The target is a sortilin N-terminal domain-containing protein from a Chloroflexota bacterium.

Target sequence: MNVVVVDPRNPKNVFAAGIAGVFRSNDAGLNWESKSNGLENAAIVALAQNPTKPDTLFASTENGKIFRSDDGAQSWQFVSAGETK

Starting nanobody, numbered sequentially along the chain: EVQLVESGGGLVRAGGSLRLSCAASLRSSSILITAMGWFRQDPGKEREFVAAINWLTGITSYPDSVKGRFTISKDNARNAVYLQMNNLKPEDTAVYYCAVRIFDLAREKVLDYWGQGTQVTVSS

Backbone model:
């Protein structure tokens, strides 16, 4: 499953996430760079960007863990374990 | 990884219209379509860009030779792109190729795939 988030203030800034982690594009999806520093080796099932703070993102893994970035996905910090079902 | 199925070509008189369709079949859930478009080619000549649409932004692009006459659009649910060709001229006669750009998240690669082409012939 792939998740895509387009920055509402800059549509060339796009994040995608899935089985191999988080990726960012600065050219509207034509080229991509890995942005998974600090994430576990697990598929990302959800990704959200704060619409008023575009450098703040949240990612959740298939294992129910939630990670936060405050630097535009350059690095990720574990913040909580969600309920697993 | 990706199969493209083109349709809609044929023979039309100058001034007429045709609508080309192209659908992408993805073999993996790790593939993200990022752009689709159309190119055309006469025998023995280089391929000419005709139209493209960015899948993520919806922004379209055309060369001057077709601007105002051709319109590209997409259907996200079908992974399909369409080319509406109006006011066709004999110089629009060519084989039209669909192309798709994807990002394979699992392999971390940008890849392009091409259709086999559909003939468009515009008679005087």
């Amino acid at each position: 499953m792939n998740v895509v988030v387009v920055d509402p203030r800059n549509p060339k800034n796009v994040f995608a996430a899935g089985i191999a982690g988080v990726f960012r594009s600065n050219d509207a999806g034509l080229n991509w760079e890995s942005k998974s520093n600090g994430l576990e080796n697990a598929a990302i099932v959800a990704l959200a960007q704060n619409p008023t703070k575009p450098d703040t993102l949240f990612a959740s893994t298939e294992n129910g863990k939630i990670f936060r970035s405050d630097d535009g996905a350059q690095s990720w910090q574990f913040v909580s374990a969600g309920e697993t079902k | 990884e990706v199969q493209l199925v083109e349709s809609g070509g044929g023979l039309v008189r100058a001034g007429g219209s045709l609508r080309l369709s192209c659908a992408a079949s993805l073999r993996s859930s790790s593939i993200l379509i990022t752009a689709m478009g159309w190119f055309r080619q006469d025998p023995g000549k280089e391929r000419e860009f005709v139209a493209a649409i960015n899948w993520l932004t919806g922004i379209t692009s055309y060369p001057d030779s077709v601007k105002g006459r051709f319109t590209i659009s997409k259907d996200n649910a079908r992974n399909a792109v369409y080319l509406q060709m109006n006011n066709l001229k004999p110089e629009d006669t060519a084989v039209y190729y669909c192309a798709v750009r994807i990002f394979d998240l699992a392999r971390e690669k940008v890849l392009d795939y091409w259709g086999q082409g559909t003939q468009v012939t515009v008679s005087s």

All structures and binding changes described here come from computation, and none has been measured.

The first candidate combines T57N, I102V and D112E, and it comes out ahead of the starting design in the prediction. In the binder's CDR2, Thr57 rests against the target's Pro11. Asn57 keeps that contact and adds a hydrogen bond to the proline's backbone, while the bond from binder Thr34 to the backbone of target Gly29 disappears. Positions 102 and 112, in CDR3, have no lasting contact with the target before or after. The new hydrogen bond is a plausible source of the gain, but the substitutions arrive together, so none can take the credit alone. All three are carried forward in the reference, the best design so far.

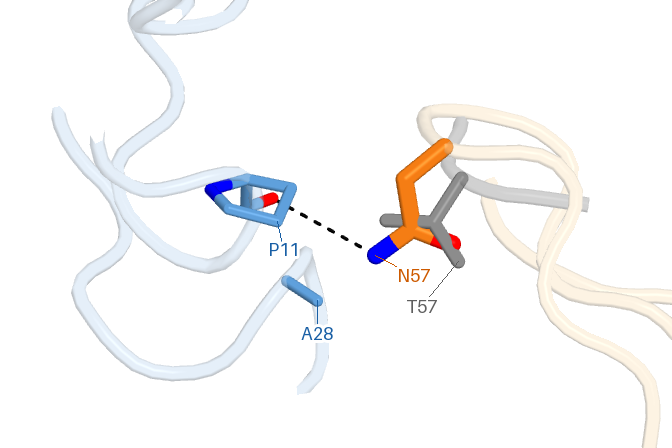
T57N near target Pro11 and Ala28, with the old side chain in gray, the new one in orange and the target's residues in blue. In every panel, a dashed line is a polar contact in that particular model; a bond that most other predictions lack is treated as absent in the text.

L32R, in CDR1, is computed to be strongly unfavorable. The binder's Leu32 lies against the target's Val4 and Trp32, both largely nonpolar. With arginine in its place, the complex has no reliable predicted arrangement, so there are no new contacts to inspect. A long, charged side chain is probably a poor match for this greasy surface.

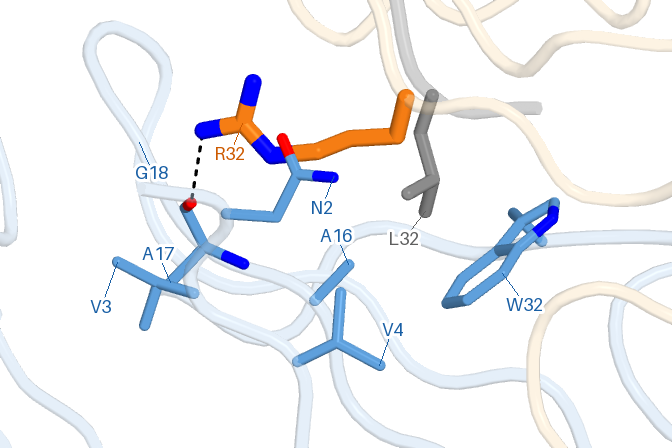
L32R with target Asn2, Val4, Ala16 and Trp32 among the surrounding residues.

With L32Q, the candidate falls far behind the reference in the prediction. Gln32 still reaches target Val4 but loses the contact that leucine makes with target Trp32. Glutamine is neutral and close to leucine in size, so charge cannot be the whole difficulty here. Its polar amide seems unable to replace a branched hydrocarbon against the indole ring.

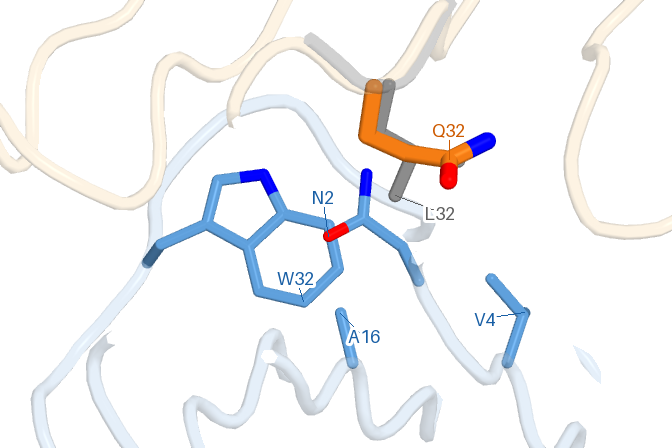
L32Q beside target Asn2, Val4, Ala16 and Trp32.

The next candidate carries L32V, L56S and L105V, one in each CDR, and is expected to be a much weaker binder. In the reference, Leu32 touches target Val4 and Trp32, Leu56 touches Val14 and Trp32, and Leu105 touches Asn2, Ala17 and Phe23. Every replacement is shorter, and serine is polar as well. The variant cannot be placed on the target with confidence. Losing so much nonpolar surface at once is a likely cause, though the share of each substitution is unknown.

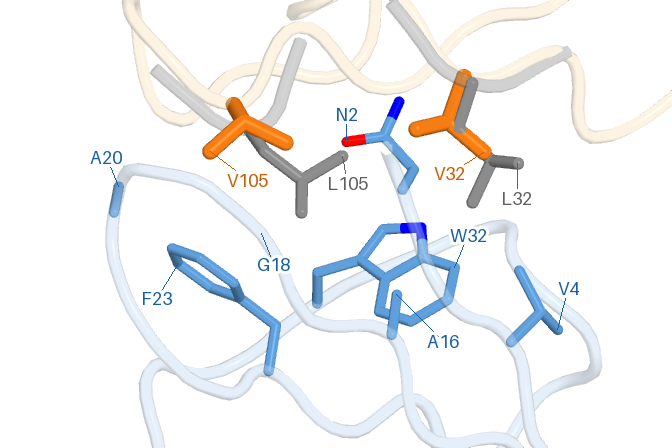
L105V and L32V, with the variant laid onto the earlier design's pose, near target Asn2, Val4, Ala16, Phe23 and Trp32.

L56Y proves far inferior by the score. Where the binder's Leu56 fits against target Val14 and Trp32, tyrosine brings a rigid ring and a hydroxyl, and the model no longer settles on a dependable complex. The site may lack the room or the shape for an aromatic side chain.

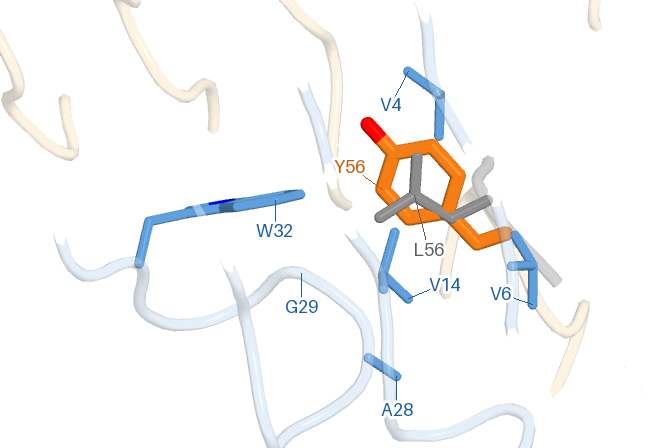
L56Y among target Val4, Val6, Val14, Ala28, Gly29 and Trp32.

For I31L, in CDR1, the prediction puts the candidate ahead. Both Ile31 and Leu31 hydrogen-bond to target Asn2 through their own backbone, so the contacts do not explain the gain. Moving the side-chain branch one carbon farther from the main chain might let the loop sit more comfortably, but that is conjecture. Leu31 joins the reference.

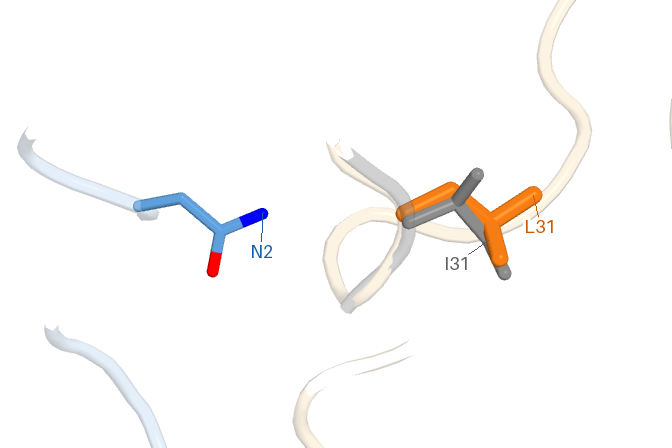
I31L next to target Asn2.

N57L is computed to be unfavorable. The binder's Leu57 stays against target Pro11 and also reaches Ala28, but its side chain cannot form asparagine's hydrogen bond to the Pro11 backbone. Elsewhere, binder Thr34 regains its hydrogen bond and packing with target Gly29, and binder Arg101 bonds to the backbone of target Leu30. These additions do not make up the difference, which suggests that the polar link to Pro11 is worth more than extra nonpolar contact here. Asn57 stays.

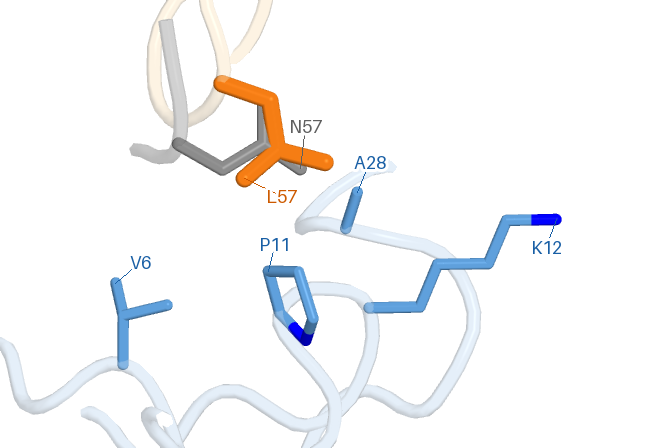
N57L with target Val6, Pro11, Lys12 and Ala28.

The candidate with L32F is expected to bind much more weakly than the reference. Phenylalanine keeps the nonpolar character that binder Leu32 offers to target Val4 and Trp32, yet no trustworthy binding geometry emerges. Taken with arginine and glutamine, this implies that the site selects for shape as well as hydrophobicity, and that a broad, flat ring fits it poorly.

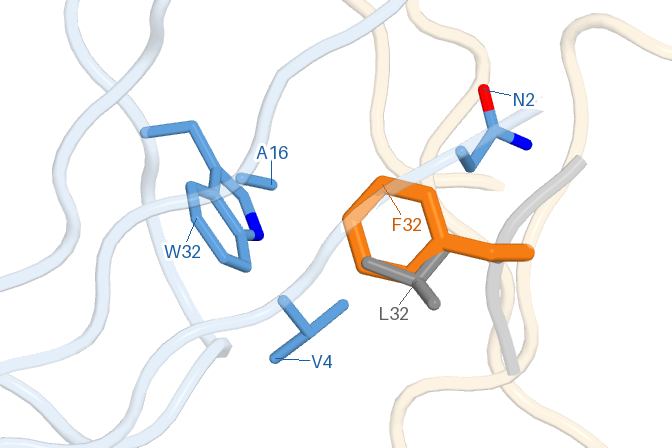
L32F beside target Asn2, Val4, Ala16 and Trp32.

Together, N54Q, L56E and L105Y land far behind in the prediction. In the current reference, Asn54 hydrogen-bonds to the backbone of target Ala28, Leu56 meets Val4, Val14 and Trp32, and Leu105 meets Asn2, Ala16, Ala17 and Phe23. The variant's position on the target is too uncertain to yield contacts. A longer amide could miss its partner, a carboxylate would face nonpolar residues, and tyrosine could crowd the alanines. These possibilities cannot be separated in this candidate.

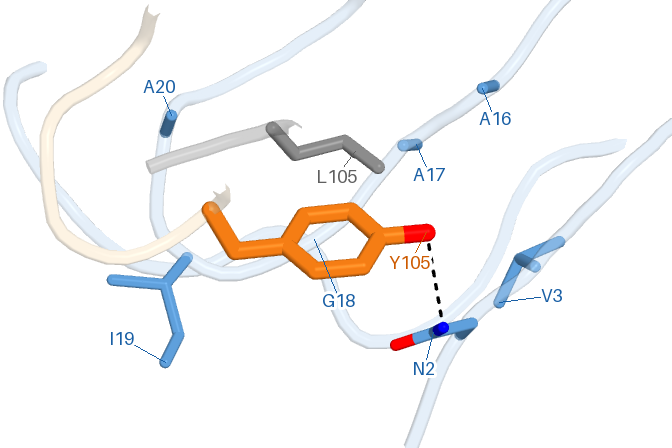
L105Y near target Asn2, Ala16, Ala17, Gly18 and Ile19.

By the score, L56M is far inferior to the reference. The binder's Met56 keeps target Val14 and Trp32 and picks up Ala28, but gives up Val4. Binder Thr34 again bonds to and packs against target Gly29, and Arg101 bonds to the Leu30 backbone. The contacts alone hardly account for so large a drop. One reading is that a flexible, unbranched chain fills this site less snugly than leucine, so that, as with tyrosine, the shape is mismatched.

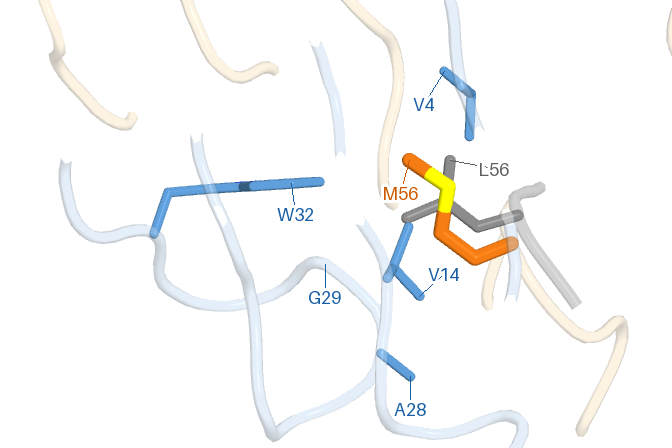
L56M among target Val4, Val14, Ala28, Gly29 and Trp32.

A candidate bearing S29Y, N54D and N57T is predicted to be a far weaker binder. Each replaced residue makes a hydrogen bond in the reference: Ser29 through its backbone to target Asn2, Asn54 to the Ala28 backbone, and Asn57 to the Pro11 backbone. No convincing complex is obtained for the variant. Aspartate lacks asparagine's side-chain hydrogen-bond donor, and tyrosine adds considerable bulk to CDR1. Thr57 is compatible with a bound model in the starting design, so suspicion falls more on the other two, without singling out either.

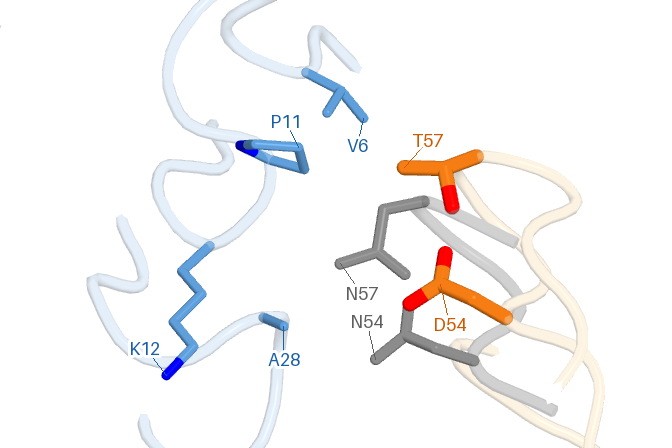
N57T and N54D near target Val6, Pro11, Lys12 and Ala28.

The computed effect of L56R is strongly unfavorable. The binder loses the leucine that lies against target Val4, Val14 and Trp32, and its placement becomes unreliable. Burying a guanidinium group among those residues would probably be costly. Aromatic, unbranched and charged replacements have now each fared much worse than leucine at this position.

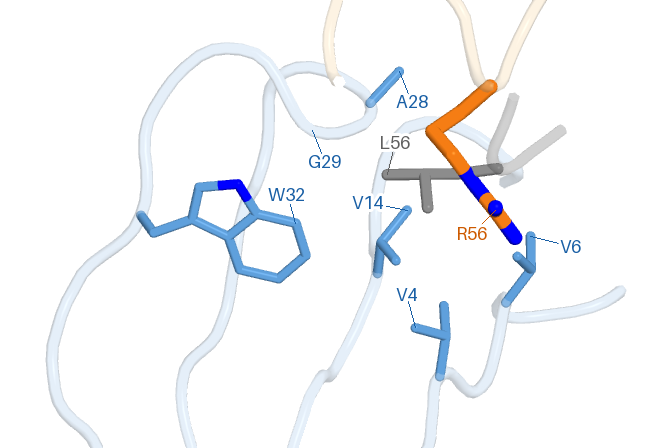
L56R among target Val4, Val6, Val14, Ala28, Gly29 and Trp32.

A35E, in CDR1, is superior to the reference by the score. Neither Ala35 nor Glu35 makes a persistent contact with the target, and the only difference at the interface is that binder Leu105 stops touching target Ala16. The contacts therefore offer no explanation, although an indirect effect on the binder's loops is possible. Glu35 is kept in the reference.

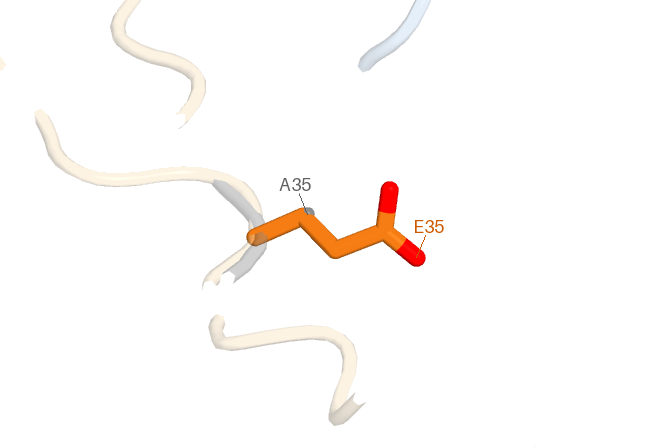
A35E, with no target residue close enough to be drawn.

L105F, in CDR3, comes out behind in the prediction. The binder's Phe105 retains leucine's contacts with target Asn2, Ala17 and Phe23 and adds Ala16. The ring is accommodated, but touching more of the target does not help, perhaps because its bulk makes for a less comfortable fit. The setback is milder than those from aromatic residues at binder positions 32 and 56. Leu105 remains.

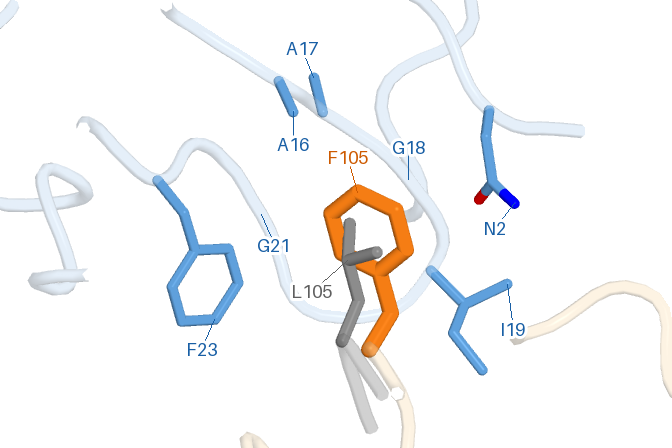
L105F near target Asn2, Ala16, Ala17, Gly18 and Phe23.

With R101W, the expected binding is much weaker. In the reference, Arg101 of CDR3 lies against target Leu30, presumably using the hydrocarbon part of its side chain. Tryptophan might seem a natural partner for leucine, but the variant has no well-defined place on the target. Its bulky ring may not fit where a flexible chain does, or arginine may help to organize the binder's own loop.

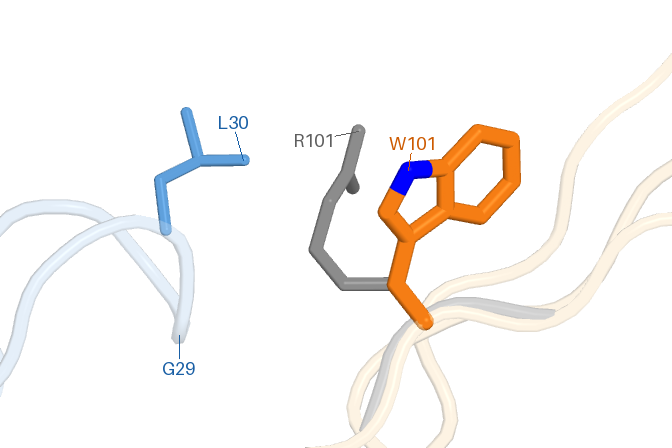
R101W, with the variant laid onto the earlier design's pose, beside target Gly29 and Leu30.

F103Y leaves the candidate far behind in the prediction. The binder's Phe103, in CDR3, sits against the target's aromatic Phe23 and Trp32. Tyrosine adds only a hydroxyl, yet the modelled complex is no longer dependable. The ring's tip may lie in a tight, nonpolar space with neither room nor a partner for that group.

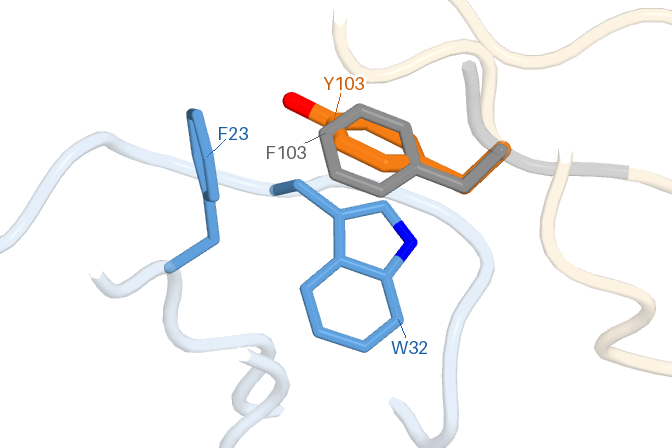
F103Y, with the variant laid onto the earlier design's pose, beside target Phe23 and Trp32.

The best design overall is the reference established by A35E, which carries I31L, A35E, T57N, I102V and D112E. It is far superior to the starting nanobody by the score, and its predicted interface is of moderate confidence.

Final sequence: EVQLVESGGGLVRAGGSLRLSCAASLRSSSLLITEMGWFRQDPGKEREFVAAINWLNGITSYPDSVKGRFTISKDNARNAVYLQMNNLKPEDTAVYYCAVRVFDLAREKVLEYWGQGTQVTVSS

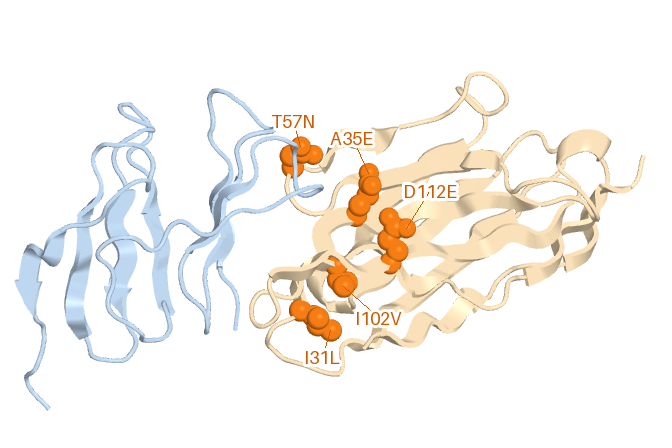
The whole final complex, with the target in pale blue, the binder in pale orange and the side chains that differ from the start as orange spheres.

For this target, the predictions favor a closely fitted nonpolar core around its Trp32, Val4, Val14 and Phe23. The binder supplies that core with leucine at positions 32 and 56 and phenylalanine at 103, and every replacement tried at these sites brings a large predicted loss. Beside them, leucine is preferred to phenylalanine at 105, and arginine to tryptophan at 101, against target Leu30. Binder Ile59 and Glu108 also touch the target, at Pro11 and Phe23 respectively, but are never varied.

Around the core, the favored design makes hydrogen bonds from Asn57 to the target's Pro11 backbone, from Asn54 to its Ala28 backbone, and from the main chain at positions 29 and 31 to its Asn2. Asparagine outperforms leucine at 57, whereas 29 and 54 are changed only in combinations, so their needs are less certain. Leu31 and Glu35 are favored for reasons the contacts do not reveal. The predictions argue against putting charge, polar groups or extra bulk into the core, against shortening its leucines together, and against assuming that additional contacts make a better design.